Engineer: The binder, an antibody Fv, covers a surface made mostly of loops, with some strand and helix, on a bacterial mRNA interferase.

The target sequence is: MVDYQWGVFWANLDPARGSEQAGVRPVLVVSVEEVNKVLPVLTVLSLTSLKEGRKIYPVEVFLPASETGLPRDSIAMAYQIRSIAKSRLGEKCGAIVSASLREQIRSAVKLYLDL

The starting design is: VH: EVQLVESGGGLVQPGGSLRLSCAASGFTFSDYEMNWVRQAPGKGLEWVGEIRSKNIRYTTHYAESVKGRFTISRDDSKNSLYLQMNSLKTEDTAVYYCARLIPGYSLSRGHLDYDAPWGQGTTVTVSS VL: DIVMTQTPLSLSVTPGQPASISCKSSQSLEQDDFGSLLNWVLQKPGQSPQRLIYEVSNRDSGVPDRFSGSGSGTDFTLKISRVEAEDVGVYYCMQDKVPTTFGQGTKLEIK

In silico complex, binder last:
């Protein structure tokens, strides 16, 4: 049984509109696992690769490849929060295991959503 | 009150070295990216480099004009930012500012901090 | 590096009249859903620089509403609807998408 929460999976985000992230890309599941087990949807944050020199803003979280198992250093974007169907998830490609990173992600989401 | 106070400027000969300090107060220093910016006499602002916060693993970037000669470091326990300047050139003559340039998230206060404070600057003169 | 080009480099304005400063970047300053990461900084005579506007159009605390910013992508404008004597100084645009770069500065004087 694969736990969804705090996992990073490849996901198909097509179709997209405007500035939404699109295509097949890594997403981080943030919805609580008790709900993930029963609903057909998940809440995720889109990730993007860290390009050299890109500044990282408070609604973003730096995800080191060495700490997450991701293929490269990445950024979780709290402003790219969305619900997706479980059927859109592909292979798992990483996980957030650090309590510190999990708290940073919670803080970025709280900041973005004014919670 | 948020404050940034630079020190360590002075007169130095070409090829010499100098270390600048910036003392920070009024905010949780470890949560913020810090920058050095300089201004040559009668000229505009030139970014020198950055050091990122603890959460971004203290990574640094430098302007091409100083890369390999200048090193930025920080000591979060002393709320201090440093600029080590080696192999100084006359072109490095400037007022050096420390600054916060992008917003931060204050974990201790639980909210977004849009403040972008600058210090008053410290003068470095590189002259024979 | 992203090159920031300001025009004009010098501006002499009668008090009470409007002023406009253009800033162009060599690459788009758009960042995903943030919009453009373009700021305006003022350095008054004898003072340290201070930010006036962040993210194109957001005034910092204490900045009068006669200052306004606009633009997107690579083209940005700072406007002062009615110039006052206290507005004298050098105005810089700067970008914070990647390692920071500044425009050349626009010196504003009262004539």
């Amino acid at each position: 049984m694969v736990d969804y929460q705090w996992g990073v999976f490849w996901a198909n985000l097509d179709p997209a509109r405007g500035s939404e992230q699109a295509g097949v890309r890594p997403v981080l599941v943030v919805s609580v696992e008790e709900v993930n087990k029963v609903l057909p949807v998940l809440t995720v944050l889109s990730l993007t690769s860290l390009k050299e020199g890109r500044k990282i803003y408070p609604v973003e979280v730096f995800l080191p490849a060495s700490e997450t198992g991701l293929p490269r250093d990445s950024i979780a974007m709290a402003y790219q929060i969305r619900s997706i169907a479980k059927s859109r998830l592909g292979e798992k490609c990483g996980a957030i295991v650090s309590a510190s990173l999990r708290e940073q992600i919670r803080s970025a989401v709280k900041l973005y959503l004014d919670l | 009150e948020v404050q940034l106070v630079e020190s360590g400027g002075g007169l130095v000969q070409p090829g010499g070295s100098l270390r600048l300090s910036c003392a920070a107060s009024g905010f949780t220093f470890s949560d913020y990216e810090m920058n050095w910016v300089r201004q040559a006499p009668g000229k505009g602002l030139e970014w020198v480099g950055e050091i990122r916060s603890k959460n971004i693993r203290y990574t640094t970037h430098y302007a091409e004009s100083v890369k390999g000669r200048f090193t930025i470091s920080r000591d979060d326990s002393k709320n201090s930012l440093y600029l080590q300047m080696n192999s100084l050139k006359t072109e490095d003559t400037a007022v050096y500012y420390c600054a916060r340039l992008i917003p931060g998230y204050s974990l201790s206060r639980g909210h977004l901090d849009y403040d972008a404070p600058w210090g008053q600057g410290t003068t470095v003169t590189v002259s024979s | 590096d992203i090159v920031m080009t300001q025009t004009p480099l010098s501006l002499s304005v009668t008090p009470g009249q409007p002023a406009s400063i253009s800033c162009k970047s060599s690459q788009s300053l758009e960042q995903d859903d943030f919009g453009s990461l373009l700021n305006w900084v003022l350095q008054k005579p004898g003072q340290s620089p201070q930010r006036l506007i962040y993210e194109v159009s957001n005034r910092d605390s204490g900045v009068p509403d006669r200052f306004s910013g606009s633009g997107s992508g690579t083209d940005f404008t700072l406007k002062i609807s009615r110039v006052e004597a206290e507005d004298v100084g050098v105005y810089y645009c700067m970008q914070d998408k990647v390692p920071t770069t500044f425009g050349q500065g626009t010196k504003l004087e009262i004539k």

Analyst: Numbering is sequential along each chain, with binder residues marked VH or VL. Every structure and effect on binding here is computed, not measured.

Engineer: VH E33 forms a salt bridge with target K55. I only have budget for mutants that improve binding. Does VH E33A qualify?

Analyst: It doesn't; predicted binding drops sharply. No reliable bound arrangement emerges. Alanine cannot pair with lysine, so the lost charge is the likely cause.

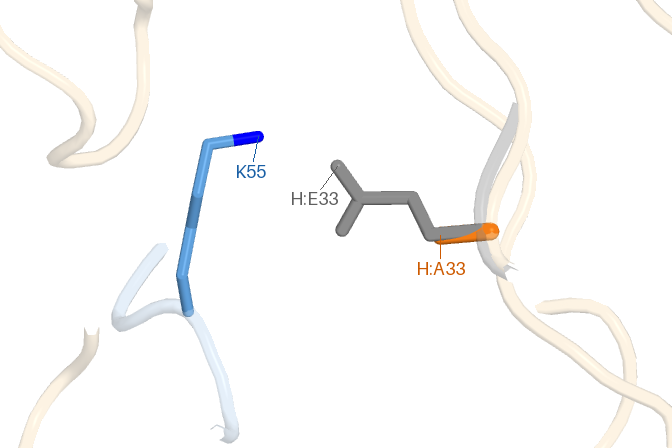
VH E33A is overlaid on the earlier pose, with the old side chain gray, the new one orange and target K55 blue. Here and below, any dashes link polar atoms that lie close in one sampled model; the description keeps to bonds found in a majority of the models.

Engineer: VH I56 rests against target I56 and F62. Could VH I56N give a tighter hold?

Analyst: No, the modelled hold is far looser, and the binder's placement becomes uncertain. A polar amide probably suits this hydrophobic patch poorly.

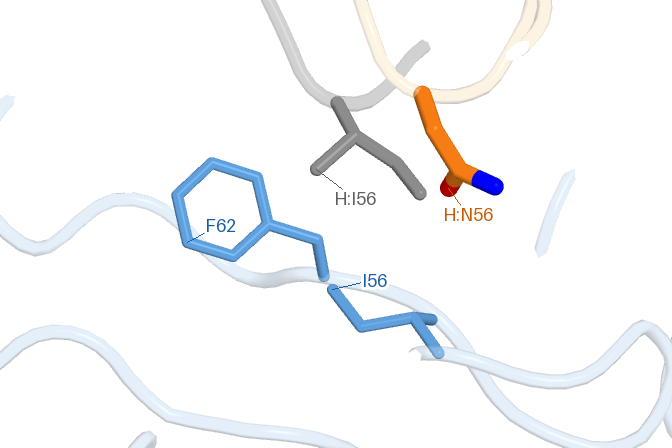
VH I56N is shown with target I56 and F62.

Engineer: VL K97 shares a backbone-to-backbone hydrogen bond with target K55. Does VL K97L enhance affinity?

Analyst: No, predicted affinity is greatly diminished, with no dependable pose. Leucine has the same backbone groups, so that contact doesn't explain the loss.

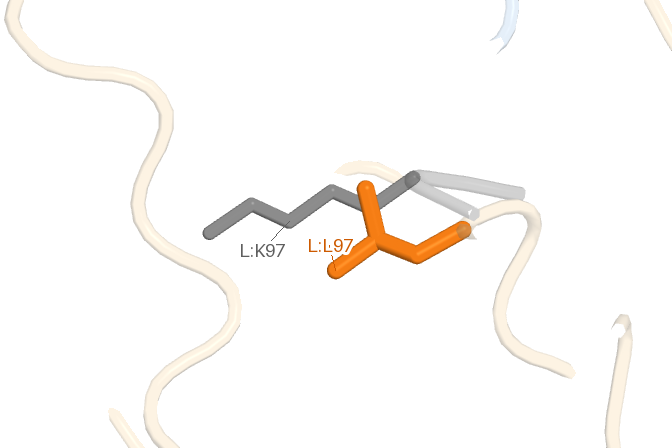
VL K97L is overlaid on the earlier pose, with no target residue near enough to draw.

Engineer: VL D33 touches target Y79 and hydrogen-bonds to target Q80. How does VL D33Y compare with the starting design?

Analyst: It falls far short in predicted affinity, and the complex cannot be modelled with confidence. The ring may be too bulky here.

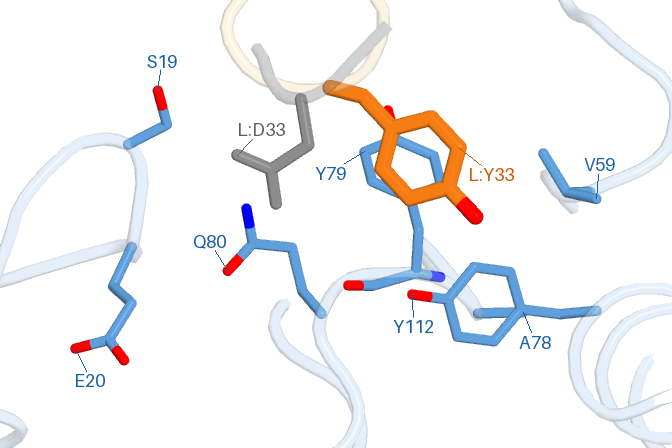
VL D33Y is overlaid on the earlier pose near target S19, Y79 and Q80.

Engineer: VH I102, in CDR-H3, lies against target K55 and Y57. Does VH I102F earn a place in the budget?

Analyst: It does; predicted binding goes up, and this becomes the working design. Phenylalanine keeps the same partners, perhaps fitting the lysine chain and tyrosine ring more fully. Elsewhere, packing shifts: VH E33 gains it with target K55 and VL Q31 with target R54, while VH H61 leaves target G53.

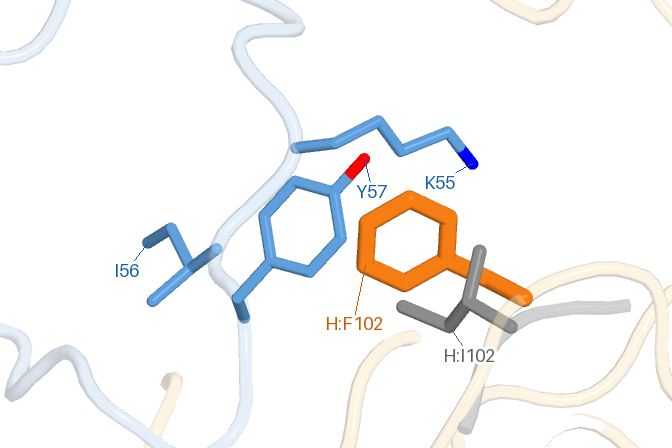
VH I102F is shown with target K55, I56 and Y57.

Engineer: VL E55 now hydrogen-bonds to target Y57, which VH F102 touches along with target K55. Could VL E55D plus the reversion VH F102I tighten the hold?

Analyst: No, the expected hold is much looser. Isoleucine keeps those partners, but aspartate has no stable contact, perhaps because it is too short. Both substitutions may contribute.

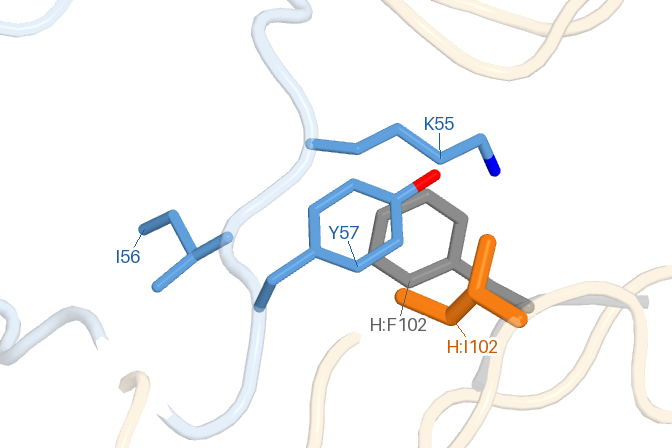
VH F102I appears beside target K55, I56 and Y57.

Engineer: VH R52 hydrogen-bonds to the backbone of target G53 and R54, but sits near the like charge of target K55. Does VH R52I enhance affinity over the working design?

Analyst: No, computed affinity is greatly diminished. Isoleucine makes no lasting target contact. A branched hydrophobic side chain probably suits this polar stretch of backbone badly.

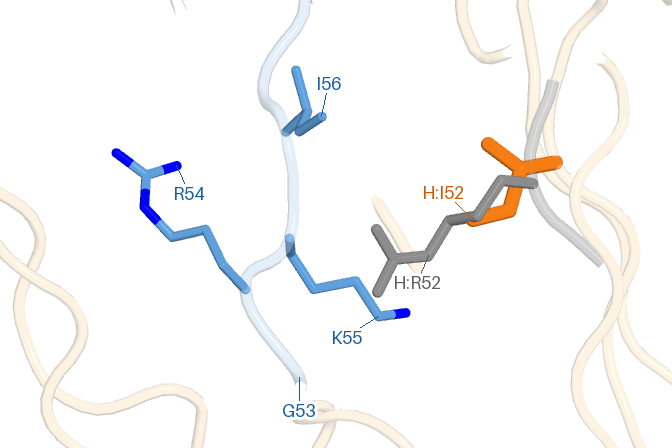
VH R52I is shown with target G53, R54 and K55.

Engineer: VH R57 lies on target F62 and forms a salt bridge with target E67, while VL L37 grazes target K55 and Y57. How does VH R57S with VL L37V compare?

Analyst: It falls far below the working design in predicted affinity and has no trustworthy pose. Losing the arginine's charge and reach is a plausible cause, but the substitutions cannot be separated.

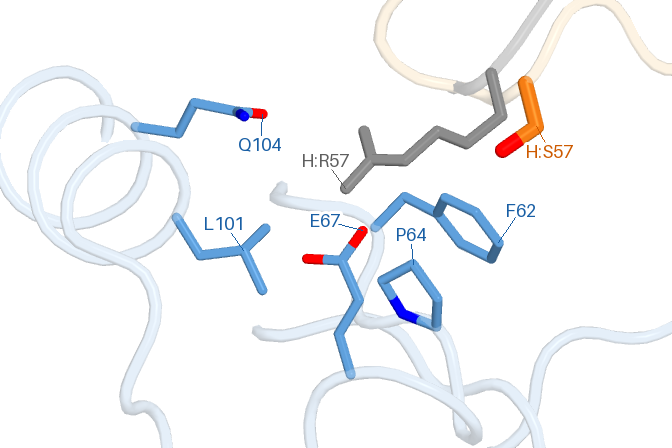
VH R57S is shown with target F62, P64 and E67.

Engineer: VH I56 touches target I56, and VH L112 touches target P58 and L111. Does VH I56L with VH L112G qualify for the budget?

Analyst: It doesn't; predicted binding goes down. VH L56 meets target I56 and F62, while VH G112 loses its grip. The missing hydrophobic side chain or a floppier loop may be responsible, though VH L56 could share the blame.

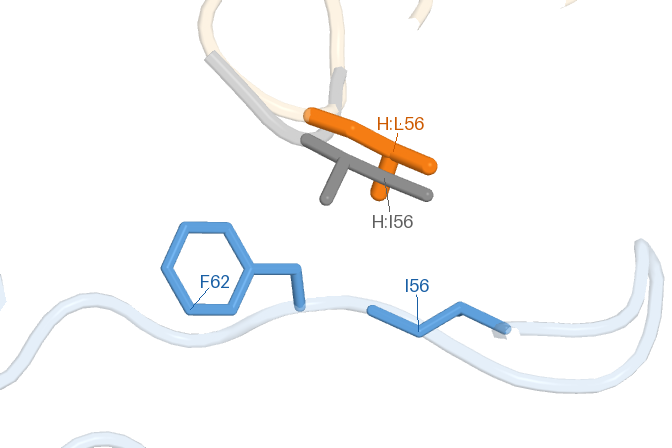
VH I56L appears beside target I56 and F62.

Engineer: VH G104 brushes target P58, and VL F34 rests on target Y57, E60 and Y79. Could VH G104S with VL F34P hold more tightly?

Analyst: No, the modelled hold is far weaker. Serine still only brushes target P58, and proline has no persistent contact. Removing the aromatic ring and constraining CDR-L1 seems the likelier cause, though neither substitution is isolated.

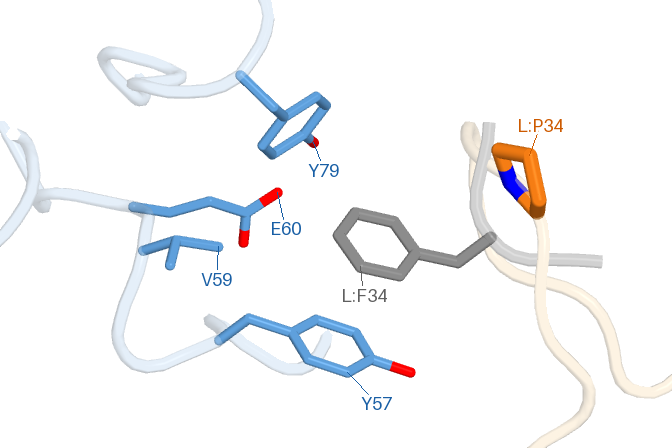
VL F34P is shown with target Y57, V59, E60 and Y79.

Engineer: VH R52 bonds to the backbone of target G53 and R54, and VH Y105 leans on target L111. Does VH R52S with VH Y105V enhance affinity?

Analyst: No, predicted affinity is comparable, so the working design stays. Serine has no regular partner, valine meets target P58, and VH F102 gains target I56. The arginine is therefore replaceable in this setting. A small polar residue may be tolerated there, or valine may compensate.

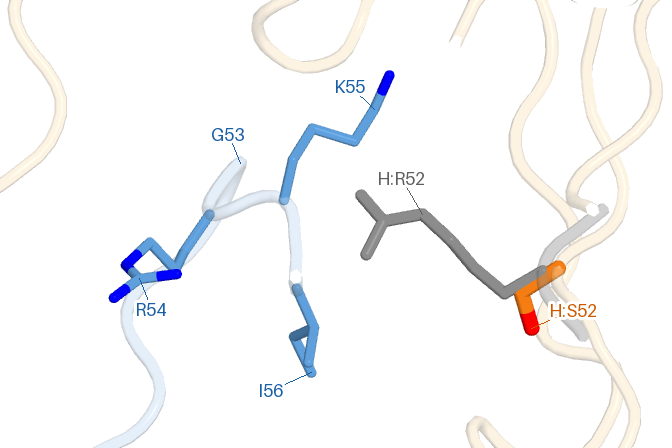
VH R52S appears beside target G53, R54 and K55.

Engineer: VH R52E reverses the charge of that backbone-binding arginine beside target K55. How does it compare?

Analyst: It falls short of the working design in computed affinity. Glutamate forms no steady contact, even with the lysine. It cannot donate the arginine's hydrogen bonds, which may matter, although the serine mutant manages without them.

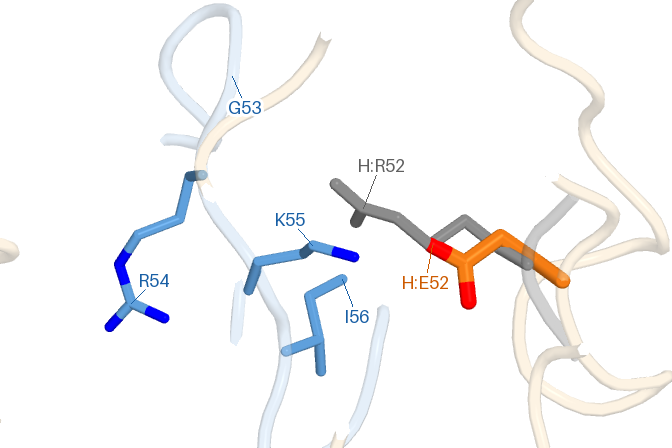
VH R52E is shown with target G53, R54 and K55.

Engineer: Back at VL E55, the hydrogen-bond partner of target Y57, is VL E55P worth the budget?

Analyst: It isn't; expected binding goes down. Proline doesn't engage the target. As with aspartate, the hydrogen bond disappears, suggesting that glutamate's reach and polar tip are both useful.

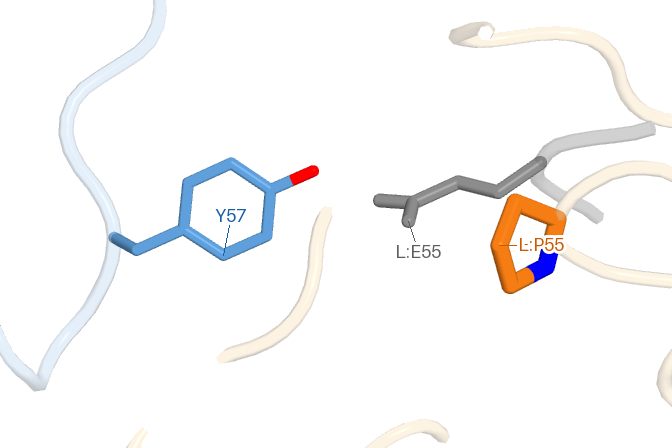
VL E55P appears beside target Y57.

Engineer: VH F102 contacts target K55 and Y57, and VH Y105 contacts target L111. Could VH F102M with VH Y105F tighten the hold?

Analyst: No, the predicted hold is looser. Both new residues keep those partners, so their own contacts don't explain it. VL D96 loses a salt bridge with target K55, and VH E33 loses packing there, hinting at a poorer fit around that lysine.

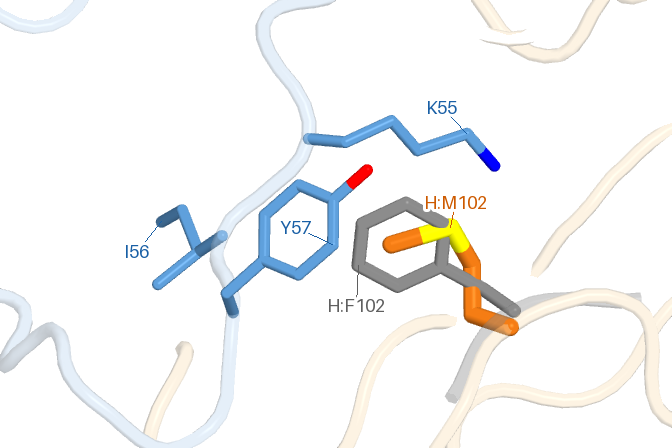
VH F102M is shown with target K55, I56 and Y57.

Engineer: VH H111 just reaches target L111, while VH L112 sits against target P58 and L111. Does VH H111R with VH L112I enhance affinity?

Analyst: Yes, predicted affinity is enhanced, and both substitutions join the working design. The contacts are unchanged and offer no clear explanation. Isoleucine might fit better, or arginine might alter the loop's shape or electrostatics, but neither can be credited alone.

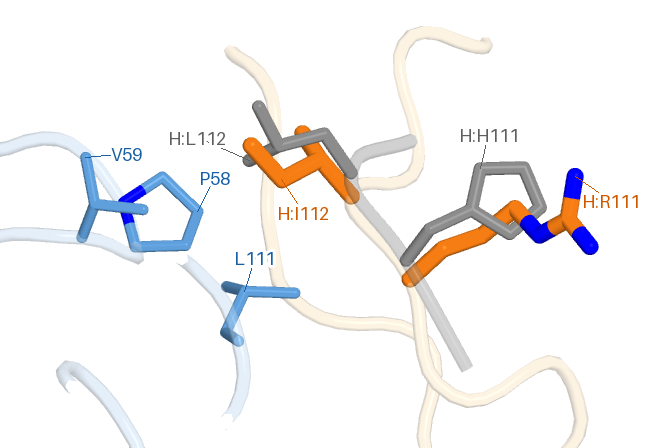
VH H111R and L112I are shown with target P58, V59 and L111.

Engineer: VL D33 hydrogen-bonds to target Q80. How does VL D33N compare with this working design?

Analyst: It matches closely in predicted affinity and is not carried forward. Asparagine trades that bond for packing against target Y79. Taken with the tyrosine mutant, this suggests that size matters more than charge here.

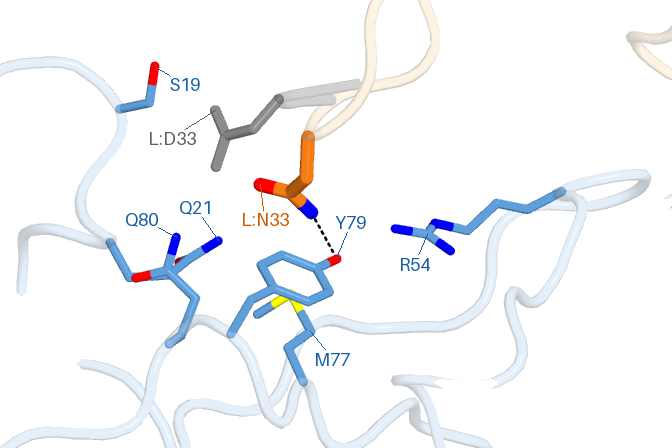
VL D33N appears near target Q21, R54, Y79 and Q80.

Engineer: Which design is best overall?

Analyst: The one carrying VH I102F, H111R and L112I. Its predicted binding is far better than the starting design's, and its interface is modelled with confidence.

Its sequence is: VH: EVQLVESGGGLVQPGGSLRLSCAASGFTFSDYEMNWVRQAPGKGLEWVGEIRSKNIRYTTHYAESVKGRFTISRDDSKNSLYLQMNSLKTEDTAVYYCARLFPGYSLSRGRIDYDAPWGQGTTVTVSS VL: DIVMTQTPLSLSVTPGQPASISCKSSQSLEQDDFGSLLNWVLQKPGQSPQRLIYEVSNRDSGVPDRFSGSGSGTDFTLKISRVEAEDVGVYYCMQDKVPTTFGQGTKLEIK

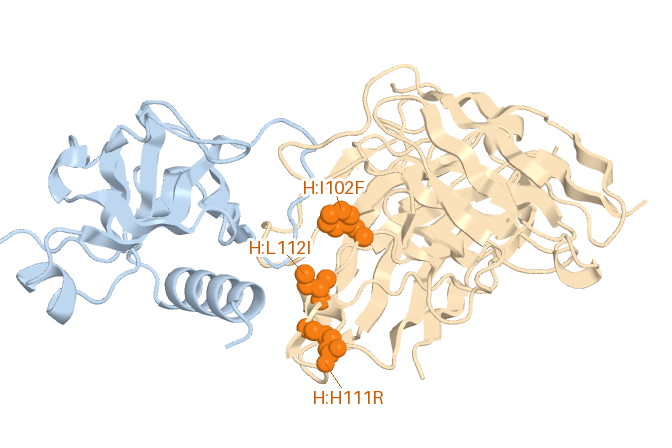
The whole final complex shows the target in pale blue, the binder in pale orange and the substituted side chains as orange spheres.

Engineer: What does this target want from a binder?

Analyst: The predictions favor surrounding the target loop from G53 to P58. Target K55 takes acidic partners at VH E33 and E50. Target Y57 takes aromatic rings at VH F102 and VL F34, plus a hydrogen bond from VL E55. Hydrophobic side chains suit VH I56, against target I56 and F62, and VH I112, against target P58 and L111, the latter favored together with VH R111. Salt bridges link VH R57 to target E67 and VL D32 to target R54.

The predictions also favor keeping VL K97, and VH R52 unless serine comes with VH Y105V. They argue against alanine at VH 33, a polar amide at VH 56, isoleucine or glutamate at VH 52, a bulky ring at VL 33 and proline at VL 55. Trimming VH R57, VH I112 or VL F34 also looks risky, though the evidence at those positions comes only from paired substitutions.